The target is a DNA-binding ferritin-like protein (Dps family) from Actinomycetes: MAISISDITTKLIGDKKRWRAYKARTASLPTSHRTAVDGIERYLMYTGPSDGDQLMRMLNDLADLFEQSAADATSVRTIVGDDPIAFAEDFKANYGLGSWLSKEQQRLVDAIDEADREQGN

The starting binder is a nanobody, numbered sequentially along its chain: EVQLVESGGGLVQPGGSLRLSCAASGFGFHVMSMSWVRQAPGKGLEWVATIYFGRGETDYVDSVKGRFTISRDNAKKSLYLQMNSLRAEDTAVYYCAKGPPAVGDSRSRGQGTLVTVSS

Predicted structure:
Amino acid sequence: MAISISDITTKLIGDKKRWRAYKARTASLPTSHRTAVDGIERYLMYTGPSDGDQLMRMLNDLADLFEQSAADATSVRTIVGDDPIAFAEDFKANYGLGSWLSKEQQRLVDAIDEADREQGN
Amino acid sequence: EVQLVESGGGLVQPGGSLRLSCAASGFGFHVMSMSWVRQAPGKGLEWVATIYFGRGETDYVDSVKGRFTISRDNAKKSLYLQMNSLRAEDTAVYYCAKGPPAVGDSRSRGQGTLVTVSS
Repeated sequence: MAISISDITTKLIGDKKRWRAYKARTASLPTSHRTAVDGIERYLMYTGPSDGDQLMRMLNDLADLFEQSAADATSVRTIVGDDPIAFAEDFKANYGLGSWLSKEQQRLVDAIDEADREQGN
Repeated sequence: EVQLVESGGGLVQPGGSLRLSCAASGFGFHVMSMSWVRQAPGKGLEWVATIYFGRGETDYVDSVKGRFTISRDNAKKSLYLQMNSLRAEDTAVYYCAKGPPAVGDSRSRGQGTLVTVSS
């Protein structure tokens, strides 16, 4: 079973009040902007920070960006450009390390270090 | 390819001013917080200032507050550092760096521009 967004919010955010407040912001966006945010949000949730405070800061900054875009009547394509993955990676880079992949990489390193210690090393 | 090119360094007397520039390409400049870092002779990298994407909030190391101003021009994909009231202690190679202050690992930065403050 692949990890779901619900699993991510439960494990990282805990108190769902921040998550619900964020979702209320994105639900209020115009349809085009909400569609874009939902896609970018999913990408960031599966690839982004493993720290819940950083995750919520990143998501609220994403909401800020698209709220301002909607207020300025700026198109989604103007914000995101022709390469949505590059956009999301540039955006994510503002928030440092701790993606799911990076966390799993660290778990592997830790497991091998533990095994080595168990052999007296 | 990410490219960052610093310019504007030089020799200046104490109390003088310089304006550094950084031309950026190869990434989404408008959604990237940007920083200046510096390396004095024989020392490690020291973070100087950051300008965040979006509203453009700024933050500075205490030793330069009130003297240095970081700014950006998203249309020109350019980052700037206005340095006033320069002191000998400001002598360093100044680098433009992608991202906010972080553990100073392998973030992309340019070749640097040398600032020498000497009478």

All structures, and all judgments of whether a change strengthens, weakens or preserves binding, are computed rather than measured.

The first variant has threonine in place of the binder's Arg55, in CDR2. The starting design has no reliable placement on the target, so the arginine's partners are unknown. With this substitution, the modelled complex seems more loosely bound. The variant cannot be placed reliably either, so no contact explains the result, and the starting design remains the incumbent, the best design so far.

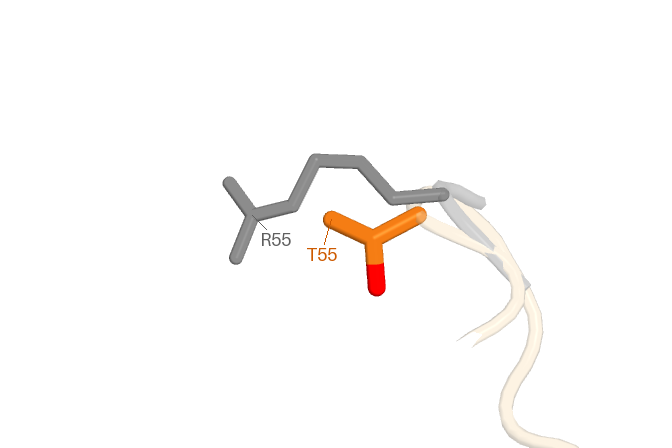
Threonine (orange) in place of Arg55 (gray), with the old binder laid onto the new pose and no target residue (blue elsewhere) near enough to draw. Here and below, any dashes link polar atoms that lie close in one sampled model; the description keeps to bonds found in a majority of the models.

In CDR1, the next variant has tryptophan in place of Met32 and glutamine in place of Ser33, neither with known partners. The computed verdict is that the pair destabilizes binding. The pose stays uncertain, and the two effects cannot be separated.

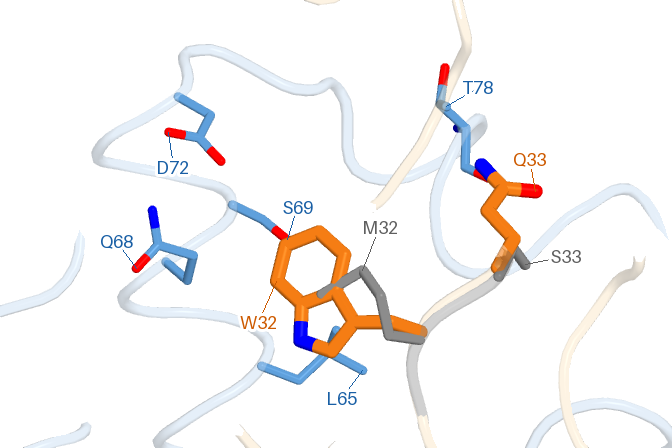
Tryptophan and glutamine in place of Met32 and Ser33, with the old binder laid onto the new pose near target Leu65, Gln68 and Asp72.

In CDR3, methionine goes in place of Pro100 and arginine in place of Asp105, again with no established contacts. This variant is predicted to leave the binder less able to bind the target. No dependable interface emerges to suggest why.

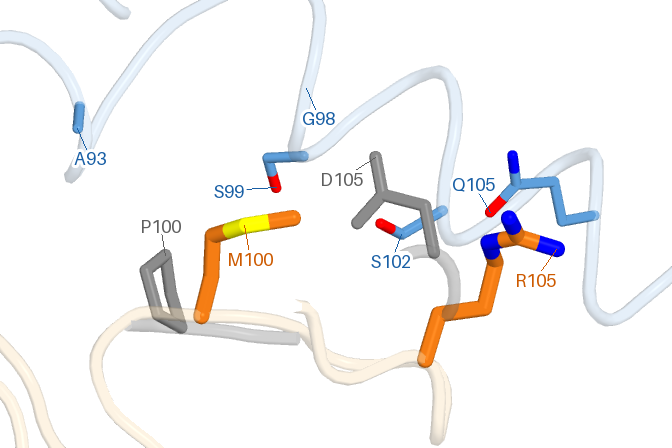
Methionine and arginine in place of Pro100 and Asp105, with the old binder overlaid on the new pose near target Ala93, Ser99 and Gln105.

Another CDR1 variant has glutamate in place of His30 and aspartate in place of Ser33, whose partners are likewise undefined. Its predicted affinity is diminished versus the incumbent. Added negative charge may suit the target poorly, but without a trustworthy pose that is conjecture.

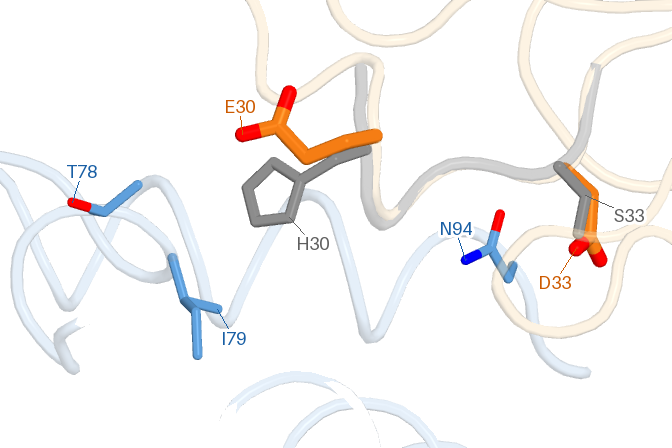
Glutamate and aspartate in place of His30 and Ser33, with the old binder overlaid on the new pose near target Thr78, Ile79 and Asn94.

Leucine in place of Gly54 puts a side chain at a CDR2 position that has none, and no assignable contacts. The outcome is a large predicted gain in binding. The binder now takes a well-defined pose, with Leu54 lying against target Asp61 and Asp64. Leucine probably supplies a surface that fits along this helix, and replacing a flexible glycine may also steady the loop. This variant becomes the incumbent.

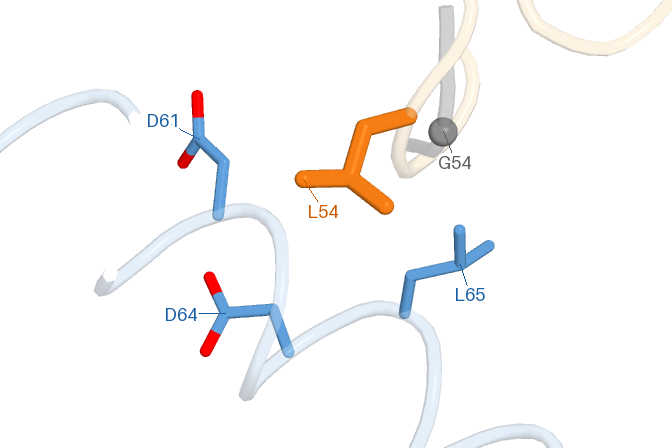
Leucine in place of Gly54, with target Asp61, Asp64 and Leu65.

In CDR1, asparagine goes in place of Gly28, whose backbone hydrogen-bonds to target Asp90. The resulting complex is predicted to hold together more tightly than the incumbent's. Asn28 keeps the backbone bond, adds a side-chain hydrogen bond to Asp90, and rests against both Asp90 and target Phe87. Nearby, the binder's Val31 gains contact with target Phe91. A short amide seems well suited to donating a bond to the carboxylate while touching the ring. Asn28 is carried forward with Leu54.

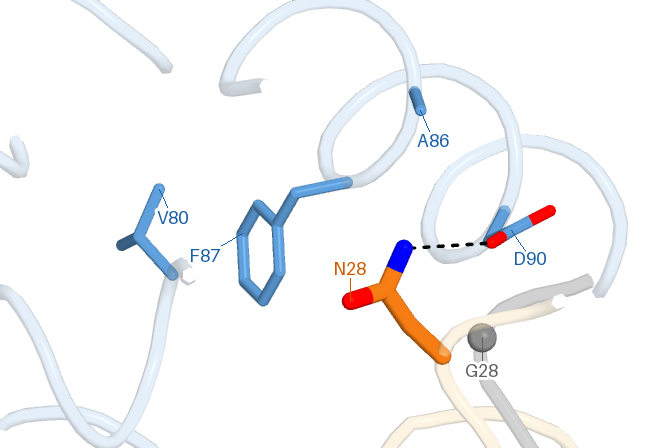
Asparagine in place of Gly28, with target Val80, Ala86, Phe87 and Asp90.

Arginine in place of Asn28 changes the residue that now engages target Phe87 and Asp90. With arginine, the modelled complex seems more loosely bound. Arg28 still touches both, keeps the backbone bond and reaches the backbone of target Val80 with a hydrogen bond. However, the side-chain bond to Asp90 disappears, as does the contact between binder Val31 and target Phe91. The longer reach apparently does not repay these losses, and Asn28 stays.

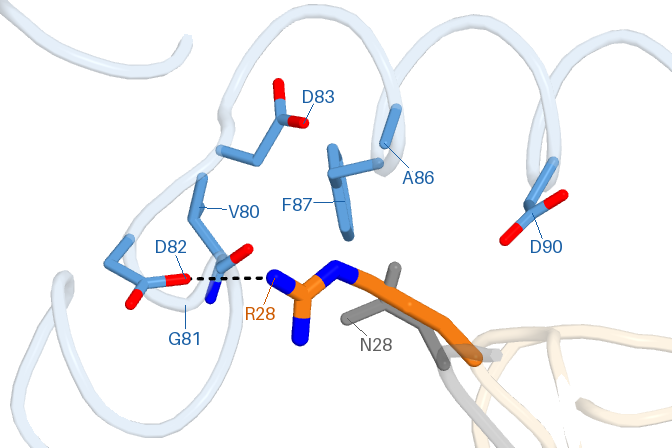
Arginine in place of Asn28, with target residues including Val80, Phe87 and Asp90.

Serine in place of Asn28 puts a smaller polar group at the same site by target Phe87 and Asp90. The change is computed to be destabilizing for binding. Ser28 preserves the hydrogen bonding to Asp90 but no longer touches Phe87. Taken with the arginine variant, this suggests that the position needs the side-chain bond and the ring contact together.

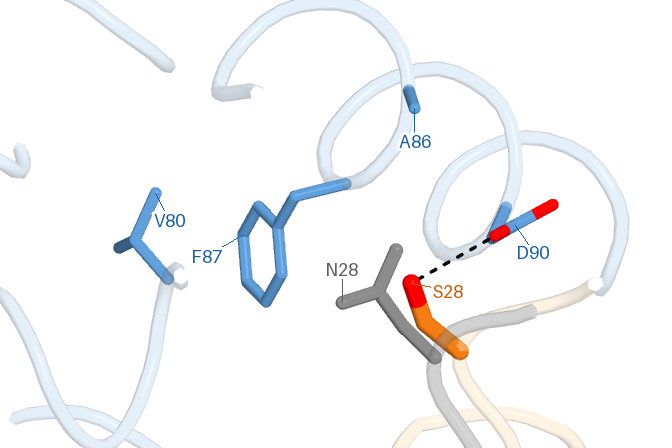
Serine in place of Asn28, with target Val80, Ala86, Phe87 and Asp90.

Alanine goes in place of Ser33, a CDR1 residue that hydrogen-bonds to target Asn94 through both backbone and hydroxyl. This variant is expected to leave the binder about as able to bind the target. Ala33 keeps only the backbone bond, so the hydroxyl appears dispensable. The incumbent is unchanged.

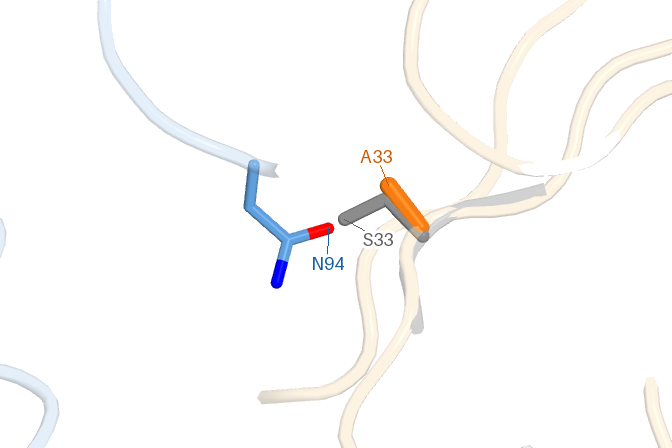
Alanine in place of Ser33, with the old binder laid onto the new pose beside target Asn94.

Glutamate in place of His30, this time alone, replaces a side chain that hydrogen-bonds to the backbone of target Ile79. Predicted affinity falls below the incumbent's. Glu30 finds no lasting partner on the target. Histidine can donate a hydrogen bond to a backbone carbonyl, whereas a charged glutamate cannot, which plausibly accounts for the difference.

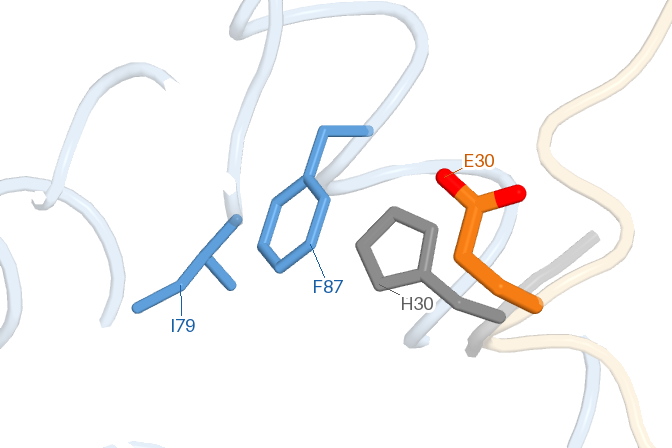
Glutamate in place of His30, with target Ile79 and Phe87.

Threonine in place of Ser33 adds a methyl group beside the hydroxyl that bonds to target Asn94. The computed outcome is no real change in binding. Thr33 reproduces serine's backbone and side-chain bonds, and its methyl seems tolerated without contributing. Serine stays in the incumbent.

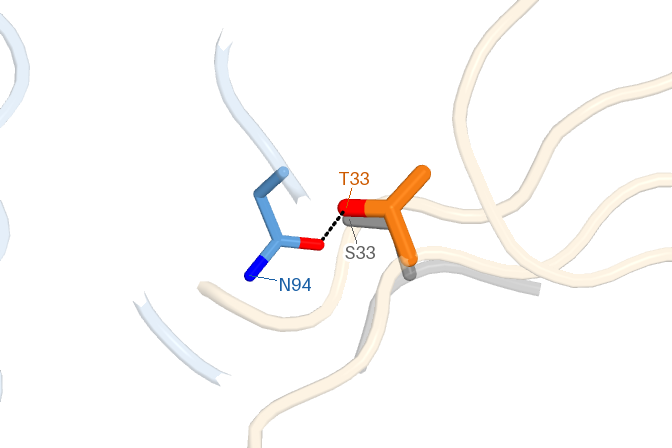
Threonine in place of Ser33, with target Asn94.

Glycine in place of Ser33 removes the side chain facing target Asn94 altogether. This variant is predicted to bind less tightly than the incumbent. The backbone bond survives, just as with alanine, so the contacts do not explain the difference. Glycine may make this stretch of the binder too flexible.

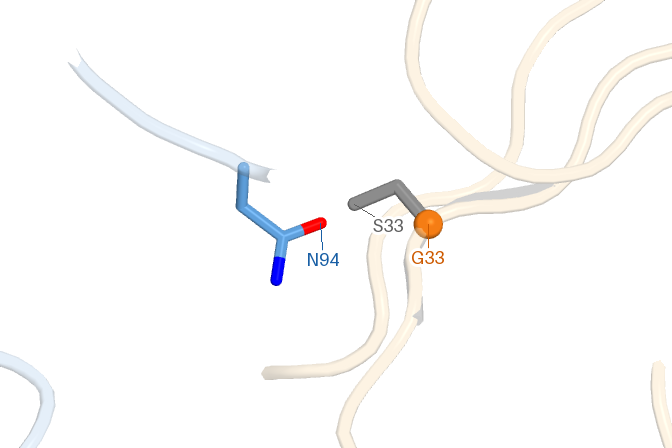
Glycine in place of Ser33, with the old binder laid onto the new pose beside target Asn94.

The next variant has leucine in place of both Val31 and Ser33. Val31 sits against target Phe87 and Phe91, and both binder residues hydrogen-bond to target Asn94. With the two leucines, the modelled complex seems far more loosely bound. The backbone bonds persist, but Leu31 loses Phe91, and Leu33 merely leans on Asn94 where the hydroxyl had bonded. Binder His30 also lets go of target Ile79, and binder Leu54 of target Asp64, although binder Tyr52 gains hydrogen bonds to target Asp61 and Tyr95. The extra bulk probably disturbs the fit across both loops, but neither leucine can be singled out.

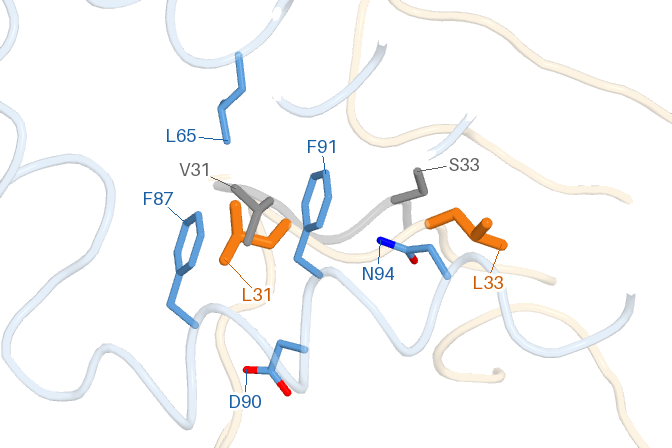
Leucines in place of Val31 and Ser33, with target residues including Phe87, Phe91 and Asn94.

Asparagine in place of His30 comes with valine in place of Ser33, altering the side chains that bond to target Ile79 and Asn94, respectively. The computed verdict is strongly destabilizing for binding. The pose shifts, Asn30 has no stable contact, and Val33 touches Asn94 while keeping its backbone bond. Losing the Ile79 bond may matter, as it seems to with glutamate, though valine's share is unknown.

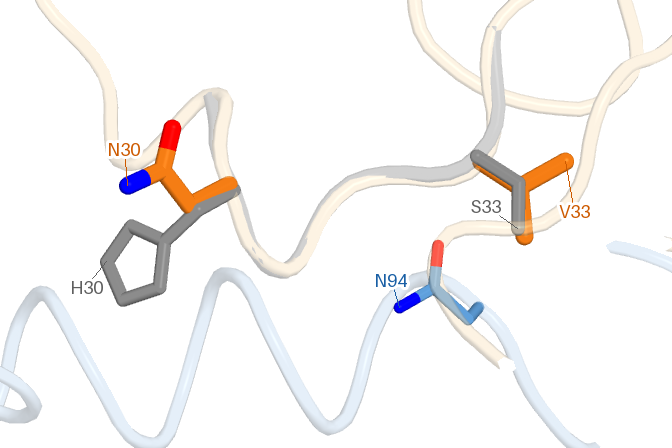
Asparagine and valine in place of His30 and Ser33, with the old binder overlaid on the new pose beside target Asn94.

Also in CDR1, histidine goes in place of Phe27, which only grazes target Asp90, and tyrosine in place of Val31, which contacts target Phe87, Phe91 and Asn94. The pair is predicted to leave the binder much less able to bind the target. In a shifted pose, His27 meets target Val80 and Gly81, bonding to the latter's backbone. Tyr31 lies against target Leu65, Ile79 and Phe87 and keeps its backbone bond to Asn94. Binder Lys98 gains a salt bridge to Asp90, but binder Asn28 loses its backbone bond to that residue, and binder His30 its bond to Ile79. The new contacts seem to come at the price of dislodging the loop's anchors.

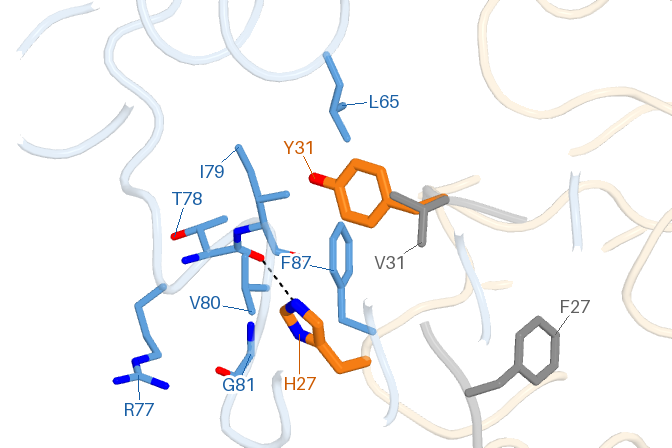
Histidine and tyrosine in place of Phe27 and Val31, with target residues including Leu65, Ile79, Val80, Gly81 and Phe87.

Glutamate in place of Asn28 is paired with valine in place of Phe53. Asn28 engages target Phe87 and Asp90, while Phe53, in CDR2, rests on target Phe91 and Asn94. Predicted affinity is sharply diminished versus the incumbent, and the binder can no longer be placed reliably. Repulsion from Asp90 and loss of aromatic packing are both plausible causes.

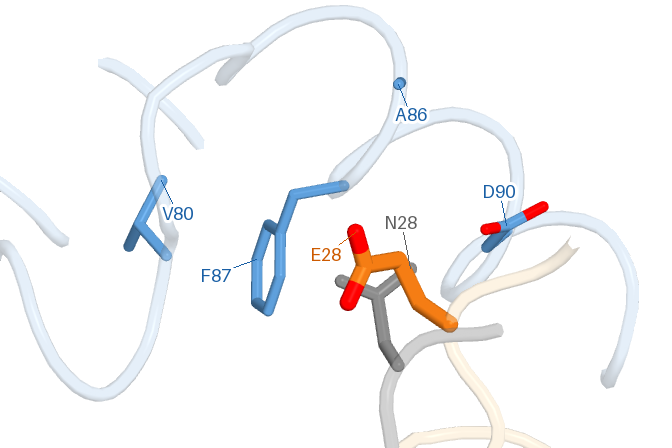
Glutamate in place of Asn28, with target Val80, Ala86, Phe87 and Asp90.

Serine in place of Met32 is paired with aspartate in place of Tyr52. Met32, in CDR1, lies against target Asp90 and Ala93, while Tyr52, in CDR2, has no persistent target contact. The outcome is a predicted gain in binding. Ser32 only brushes target Asp90 and Asn94, and Asp52 has no steady partner. Elsewhere, binder Lys98 forms a salt bridge with Asp90, and binder Ser33 gives up its hydroxyl bond to Asn94. A smaller residue at 32 may give the lysine room, but neither substitution is tested alone. Both are carried forward.

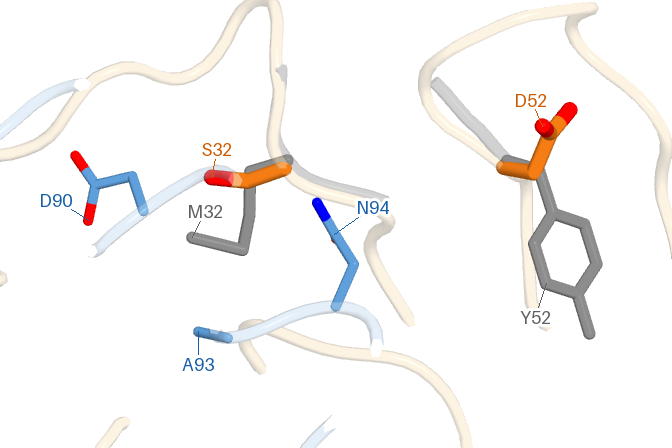
Serine and aspartate in place of Met32 and Tyr52, with target Asp90, Ala93 and Asn94.

The best design overall combines Asn28, Ser32, Asp52 and Leu54, and is predicted to bind far better than the start, in a well-defined pose: EVQLVESGGGLVQPGGSLRLSCAASGFNFHVSSMSWVRQAPGKGLEWVATIDFLRGETDYVDSVKGRFTISRDNAKKSLYLQMNSLRAEDTAVYYCAKGPPAVGDSRSRGQGTLVTVSS

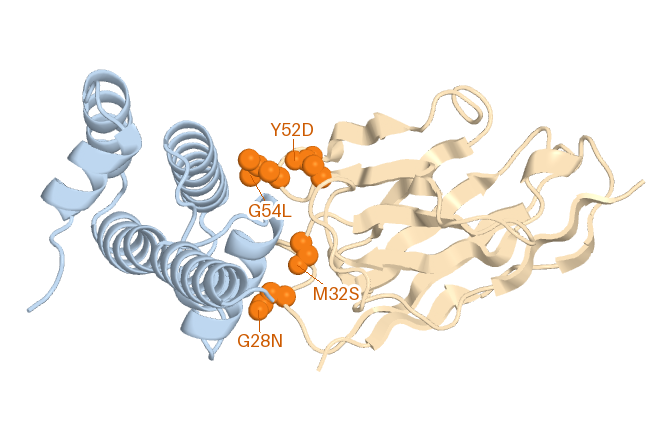
The whole final complex, with the target pale blue, the binder pale orange and the side chains that differ from the start as orange spheres.

The predictions favor a binder that grips this largely helical, acidic and aromatic surface mainly through CDR1 and CDR2. In CDR1, they favor asparagine at 28 for target Phe87 and Asp90, histidine at 30 for the backbone of target Ile79, and a compact hydrophobic residue at 31 against Phe87. The backbones of binder residues 31 and 33 hold target Asn94, with serine, alanine or threonine serving about equally at 33.

In CDR2, the favored design sets an aromatic ring at 53 on target Phe91 and Asn94, and leucine at 54, the largest predicted gain, on target Asp61, Asp64 and Leu65. Positive side chains meet the acids, with binder Arg55 pairing with Asp61 and Asp64, and Lys98 of CDR3 with Asp90. The binder's Pro100 adds contact with Asn94.

The predictions disfavor arginine or serine at binder position 28, glutamate at 30 and glycine at 33. On the weaker evidence of paired substitutions, they also argue against larger residues at 31 and 33, an acid at 28 and removal of the ring at 53.